The target is the twin-arginine translocation pathway signal from Hyphomicrobiales, possibly a single domain of that protein.

Target sequence: MTSRRVVLGAIGIAVAMAGGGPAHAEWRVRELQESSGSGPAIEMSYRSSGERLTMLCSAGAAFVSFAPGYRLPEVPGGIFEGHYSVDNGPLKPIRWRVTQFSAFVTARFAELFLADIAGAAQVFIKFPAVEQTYDVTPLAHHARQLKAVCRLGS

Starting binder sequence: RRVPASDLLPADVSVDLDLDDEDEEELDPADQLRAAARILPVAREVLDVEDEEEAKRRLVRAVREAFGLPVRRLVYSSRSARGERYLEAV

Here is the predicted structure of the unmutated complex.
Amino acid sequence: MTSRRVVLGAIGIAVAMAGGGPAHAEWRVRELQESSGSGPAIEMSYRSSGERLTMLCSAGAAFVSFAPGYRLPEVPGGIFEGHYSVDNGPLKPIRWRVTQFSAFVTARFAELFLADIAGAAQVFIKFPAVEQTYDVTPLAHHARQLKAVCRLGS
Amino acid sequence: RRVPASDLLPADVSVDLDLDDEDEEELDPADQLRAAARILPVAREVLDVEDEEEAKRRLVRAVREAFGLPVRRLVYSSRSARGERYLEAV
């Protein structure tokens, strides 16, 4: 009993350092009000231990960013190939533009990525400096809205 | 100097930006996504704006409002079934 409580406390700290802890991870959904020329939009973000994965659908376009909570080792401004897997499926390519503290999925891949995960349970992301798995089941509650606003599945 | 918006925009539209950011601070990634999303509809509309100077003004205004920074240089291009266009503003 005492070792489990100490381990849970240590695991909690380690999970926070490793990211993706089940008890501390939260998805936020924001429906952004339409402004002149923008149209309807939906923003969804996952935050855990300083990590943030953000997705935005607006005006028929998809946008995805990742901030791991530390400086990325890649040269800022570069485009790097990564991979992702949906529900333990095959690895698929995805491209990221790296900045100092963030990475952005290029537009070609952002739509494909959101279409793949909108009805999935989890996604594994392998980015040059990061390998993590995210629970994306909360996106299923918004899959119809994501498809409509981003025009996914044309 | 900043992440070019063209990588976040659909392939039919390219907007390369040089913004006046004296501190060169990295913008919050969510703000960059929101800025790209705000620019996109204007970038599509200017293909239909006959007056090049008006098209440039609309693009520069949209970028300045989306990022909250002065625009040093903007290069716009688009290529679609409706036509193609190239604009440069300094």

All structures and binding outcomes described here are computational predictions, and none comes from an experiment.

## Variant 1

Combining R1V, A11D and A36L sharply reduces predicted binding relative to the starting design, which remains the current lead. Binder Arg1, in the first strand, and Ala11, in a loop, have no steady target contacts, while Ala36 in the first helix packs against target Phe63. The variant has no reliable modelled pose, so its new contacts are unknown and no single edit can be blamed.

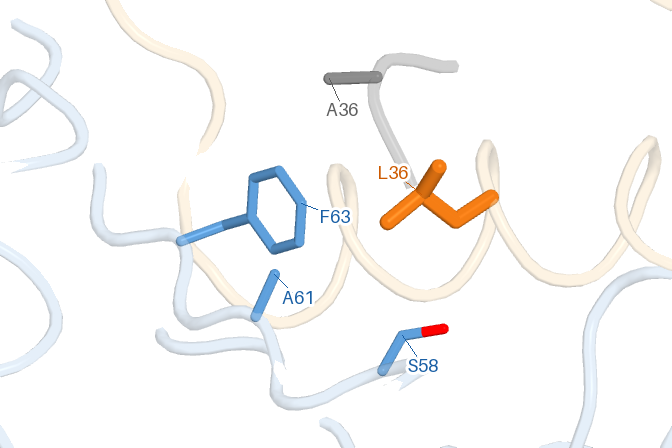
A36L overlaid on the earlier design's pose near target Ser58, Ala61 and Phe63, with the old side chain gray, the new one orange and target residues blue. Throughout, dashed lines are the polar contacts of just the one model drawn; the discussion ignores those that don't recur across predictions.

## Variant 2

With P10T, E26D and P41R, the design scores far below the current lead and cannot be placed confidently. Binder Pro10 and Pro41 only graze target Ala107 and Ser38, respectively. The binder's loop residue Glu26 is far more engaged, hydrogen bonding to target Thr99, Ser102 and the backbone from Gln100 to Ser102. Aspartate keeps the charge but is one carbon shorter and may not reach these partners, although losing the rigid prolines could also matter.

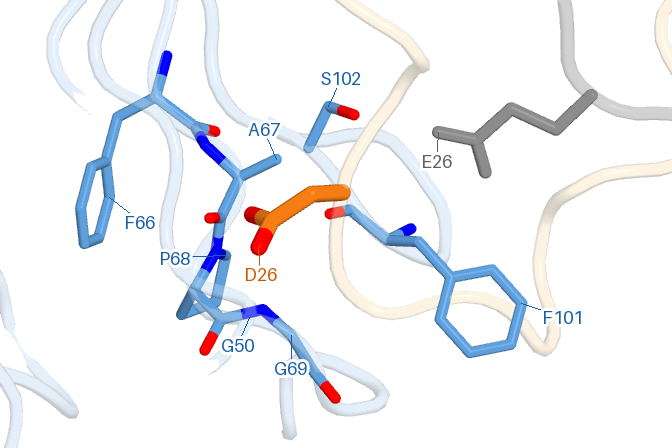
E26D overlaid on the earlier pose, with target residues including Ala67, Phe101 and Ser102.

## Variant 3

E24D and R61E together are predicted to impair binding severely, leaving no dependable pose. Neither binder Glu24, in a loop, nor Arg61, in the second helix, touches the target consistently, so the contacts do not explain the result.

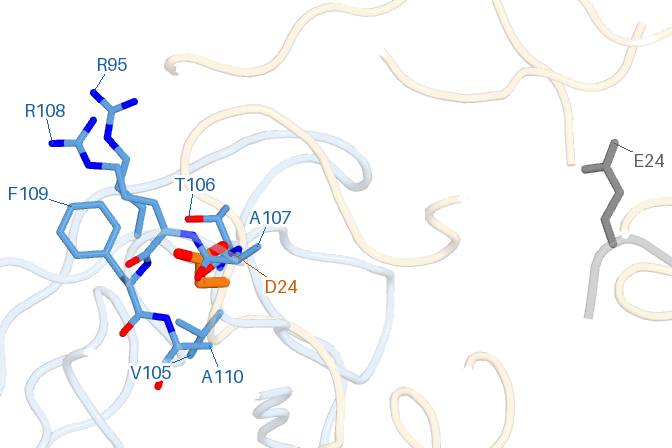
E24D overlaid on the earlier pose, with target residues including Arg95, Ala107 and Arg108.

## Variant 4

The pair D18E and A36L scores far below the current lead. Binder Asp18, in the second strand, has no stable target contact, and leucine adds bulk where Ala36 meets target Phe63. Without a credible pose, the effects of the two edits cannot be separated.

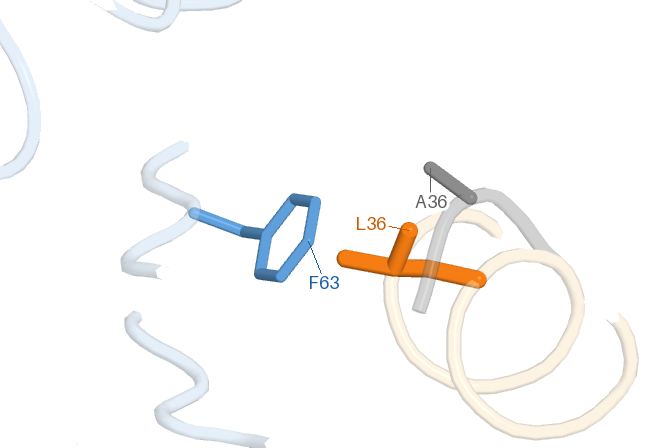
A36L overlaid on the earlier pose beside target Phe63.

## Variant 5

Predicted binding is greatly reduced by L8H, P29A and A30L, and the pose becomes uncertain. In the current lead, the binder's loop residue Leu8 rests on target Phe63 and Phe104, and Pro29 in the first helix rests on target Ser102 and Phe104. A more polar histidine and a smaller alanine plausibly cover this aromatic surface less well. The third edit puts a larger, nonpolar group where binder Ala30 skims the polar target residues Glu43, Arg52 and Thr54.

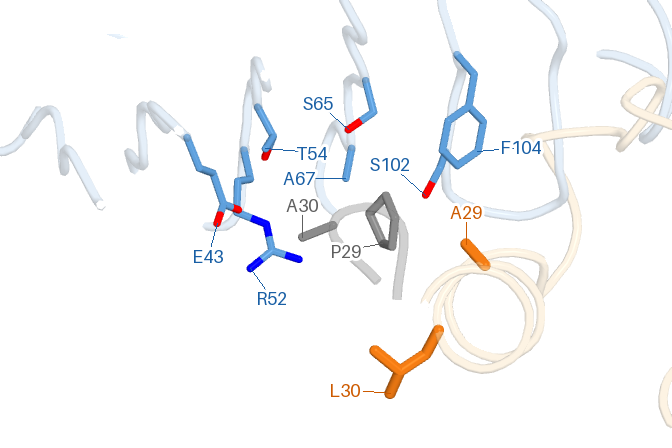
P29A and A30L overlaid on the earlier pose, with target residues including Glu43, Arg52, Thr54, Ser102 and Phe104.

## Variant 6

A36L, R38K and S78E are together predicted to diminish binding markedly. Of these binder positions, only Ala36 has a steady target partner, Phe63. Arg38 in the first helix and Ser78 in the third strand have none. No reliable complex emerges, and the cause remains unresolved.

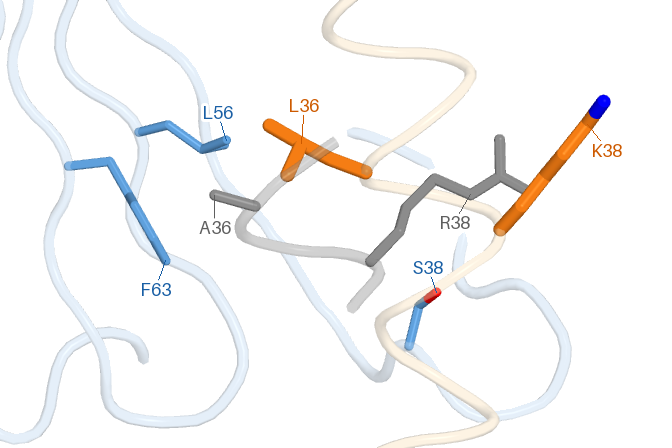
A36L and R38K overlaid on the earlier pose near target Ser38, Leu56 and Phe63.

## Variant 7

Pairing P4Y with A36L leaves predicted binding far below that of the current lead. Binder Pro4, in the first strand, packs against target Arg97, and Ala36 against target Phe63. Tyrosine can stack on arginine, but its large ring may fit poorly here. With no trustworthy pose and both side chains enlarged, that explanation is tentative.

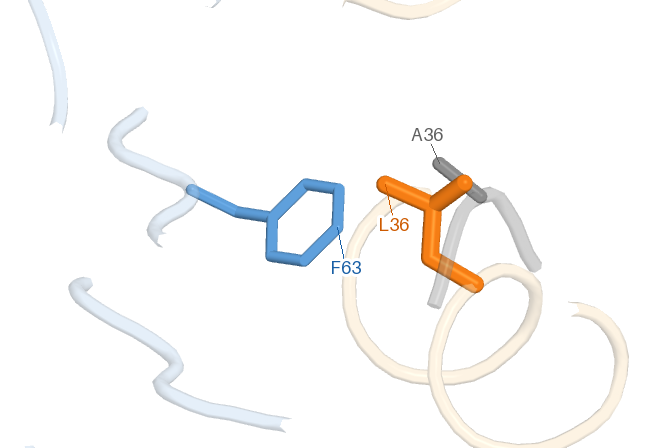
A36L overlaid on the earlier pose next to target Phe63.

## Variant 8

The edits L8A, A30M and L33Y are predicted to impair binding heavily, with no well-defined pose. Binder Leu33 sits centrally on the first helix's binding face, against target Thr54, Phe63, Val64, Ser65 and Phe104. A rigid tyrosine with a polar hydroxyl may be hard to fit there. Alanine at binder position 8 also offers less surface to the two target phenylalanines, while methionine at position 30 adds bulk near target Glu43, Arg52 and Thr54.

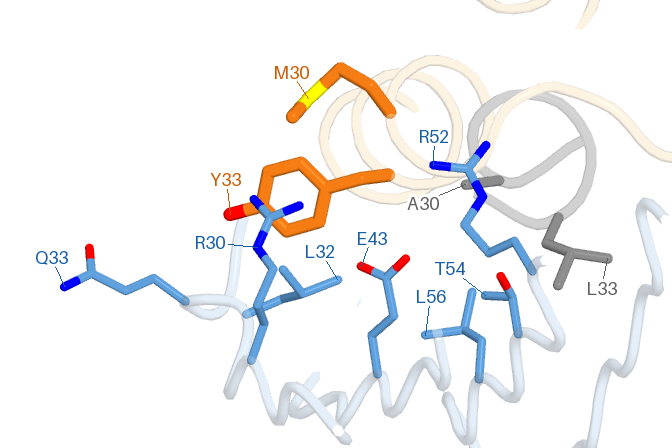
L33Y and A30M overlaid on the earlier pose, with target residues including Glu43, Arg52, Thr54 and Leu56.

## Variant 9

D7Q with A30T scores below the current lead, though by less than the preceding variants, and also lacks a secure pose. The binder's loop residue Asp7 packs and forms a salt bridge with target Arg97, and its backbone hydrogen bonds to that of target Ala107. Neutral glutamine cannot make the salt bridge, a likely cost. Threonine at binder position 30 may contribute too, since its branched side chain suits a helix less well than alanine does.

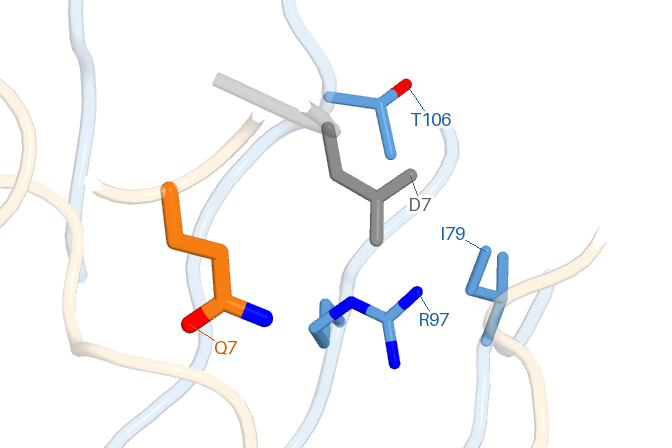
D7Q overlaid on the earlier pose near target Ile79, Arg97 and Thr106.

## Variant 10

P4L, E25R and L47A together improve predicted binding, and this variant becomes the current lead. Binder Leu4 packs against target Arg97 as proline did, and binder Asp7 gains packing against target Thr106. Binder positions 25, in a loop, and 47, in the first helix, make no steady target contact before or after. Leucine may suit the strand and the aliphatic part of Arg97 better than proline, but the gain cannot be assigned to one edit. All three are carried forward.

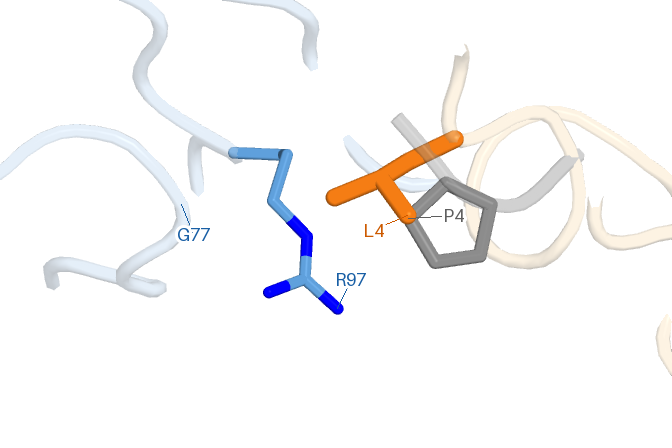
P4L shown with target Gly77 and Arg97.

## Variant 11

Adding R1V and A36L is predicted to boost binding, so both edits are kept in the current lead. Binder Val1, like the arginine it replaces, has no steady target contact. Binder Leu36 only brushes target Phe63, where alanine packed against it. Elsewhere, binder Leu9 now packs on Phe63, and binder Glu26 regains its packing on target Gln100.

The benefit may therefore come from a small rearrangement of the interface. Both edits also appeared in variant 1, which carried A11D and lacked the edits of variant 10, so their effect seems to depend on the surrounding sequence.

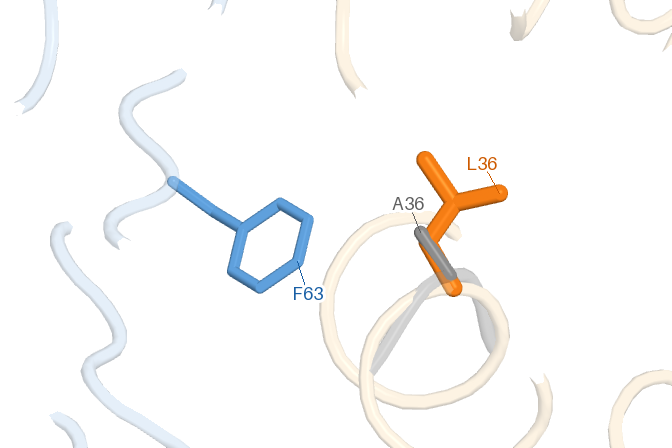
A36L shown with target Phe63.

## Variant 12

With P10L and R34Y, predicted binding is strongly reduced and no convincing pose remains. In the current lead, binder Pro10 packs against target Ala61. Binder Arg34, in the first helix, forms a salt bridge with target Glu43 despite lying near the like-charged target Arg30. Tyrosine removes that repulsion but also the ion pair, which may be the greater loss. Replacing the proline could also loosen the binder loop.

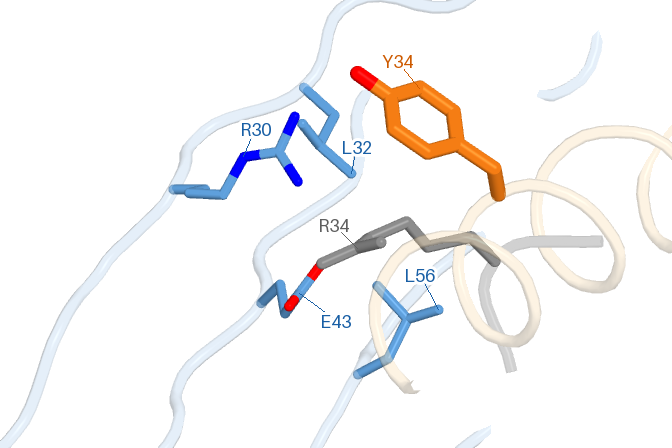
R34Y overlaid on the earlier pose near target Arg30, Leu32, Glu43 and Leu56.

## Variant 13

L8D plus L33Y scores far below the current lead, with the binder's placement unresolved. Binder Leu8 now packs on target Phe104 alone, and aspartate would bring a charge against that nonpolar ring. Tyrosine again replaces binder Leu33 over the target patch around Phe63 and Phe104. Either edit could disrupt the hydrophobic packing, and neither is tested alone.

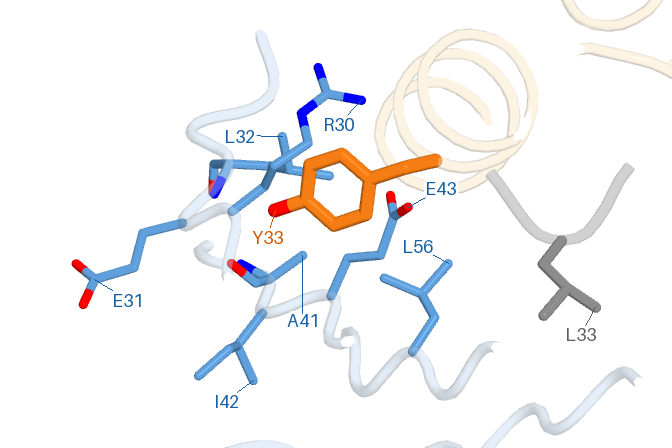
L33Y overlaid on the earlier pose, with target residues including Arg30, Leu32, Glu43 and Leu56.

## Variant 14

D7P, A37G and L40F are predicted to diminish binding steeply and give no reliable pose. Binder Asp7 in the current lead packs on target Ile79 and Thr106, pairs with target Arg97 and bonds to the backbone of target Ala107. Proline lacks both its charge and a backbone NH. In the first helix, glycine removes the methyl group that binder Ala37 rests on target Phe63, and phenylalanine enlarges binder Leu40, which lightly touches target Ala61 and Phe63. Any of these could contribute.

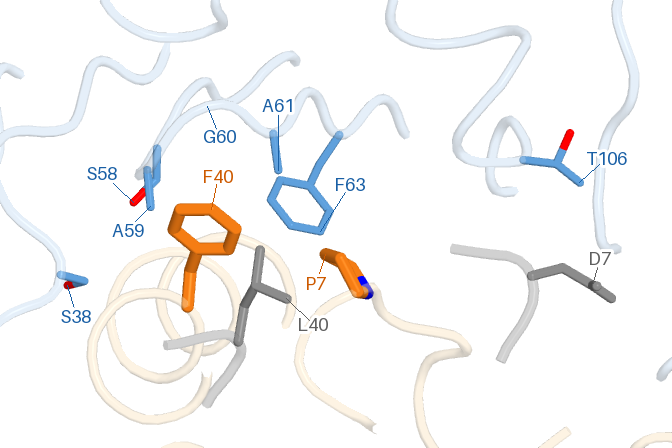
D7P and L40F overlaid on the earlier pose, with target residues including Ala61, Phe63 and Thr106.

## Variant 15

Predicted binding is much reduced by D7A, P29G and R34H, although the complex can still be modelled. Binder Ala7 keeps the backbone hydrogen bond to target Ala107 but loses the salt bridge to target Arg97 and the packing on target Ile79 and Thr106. Binder Gly29 only skims target Ser65, Ser102 and Phe104, whereas proline packed on the last two.

Binder His34 trades the salt bridge with target Glu43 for a hydrogen bond and packs on target Glu43 and Leu56. Binder Glu26 also loses a hydrogen bond to target Ser102. The new histidine contacts apparently do not offset the lost ion pairs and packing.

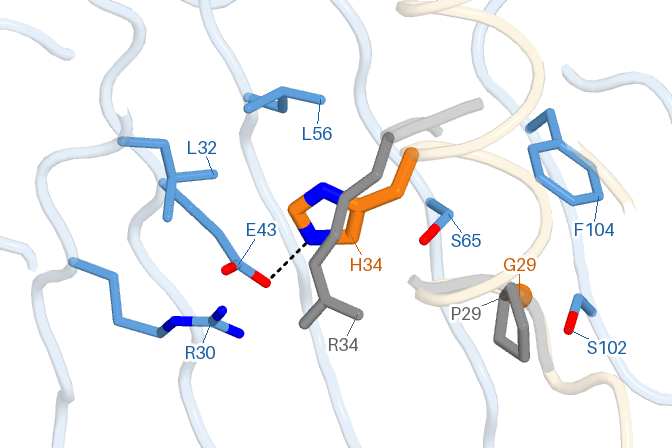
R34H and P29G, with target residues including Glu43, Leu56, Ser102 and Phe104.

## Variant 16

The combination of L33G, L40A and P41K scores far below the current lead and yields no dependable pose. Glycine removes the side chain that binder Leu33 lays across target Thr54, Phe63, Val64, Ser65 and Phe104, and it may destabilize the helix. This is the likeliest cause, though the other edits shrink binder Leu40 near target Ala61 and Phe63 and replace binder Pro41, which packs on target Ser38.

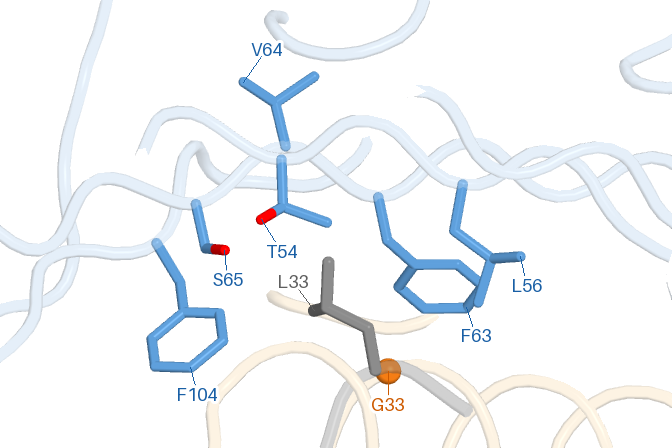
L33G overlaid on the earlier pose, with target residues including Thr54, Phe63, Ser65 and Phe104.

## Final design and target preferences

The best design overall is variant 11, which carries R1V, P4L, E25R, A36L and L47A. Its predicted binding is far above that of the starting design, and its interface is modelled with confidence.

Final binder sequence: VRVLASDLLPADVSVDLDLDDEDERELDPADQLRALARILPVAREVADVEDEEEAKRRLVRAVREAFGLPVRRLVYSSRSARGERYLEAV

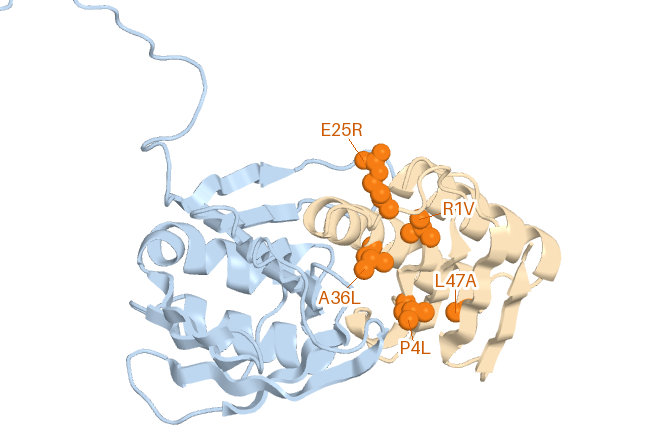
The whole final complex, with the target pale blue, the binder pale orange and side chains that differ from the start as orange spheres.

The predictions favor nonpolar coverage of the target's strand surface around Phe63 and Phe104. On the binder, Leu33 fills the center, Leu8, Pro29 and Gln32 meet Phe104, and Leu9 and Ala37 meet Phe63. Binder Pro10 and Pro41 add packing on target Ala61 and Ser38.

Around this patch, the predictions favor complementary polar groups. Binder Asp7 pairs with target Arg97, with Leu4 packed alongside, while binder Asp28 pairs with target Arg52 and binder Arg34 with target Glu43. Binder position 26 appears to need a full-length glutamate to bond with the target segment from Thr99 to Ser102.

Because every variant combines edits, the lessons for single positions are inferences. The predictions argue against tyrosine or glycine at binder position 33, small or polar residues at 8, shrinking Pro29 or Glu26, enlarging Ala30, and removing the charges at 7 and 34. Leucine at 36 is favored only in the final sequence context, and even edits at positions without target contacts can accompany a large loss of predicted binding.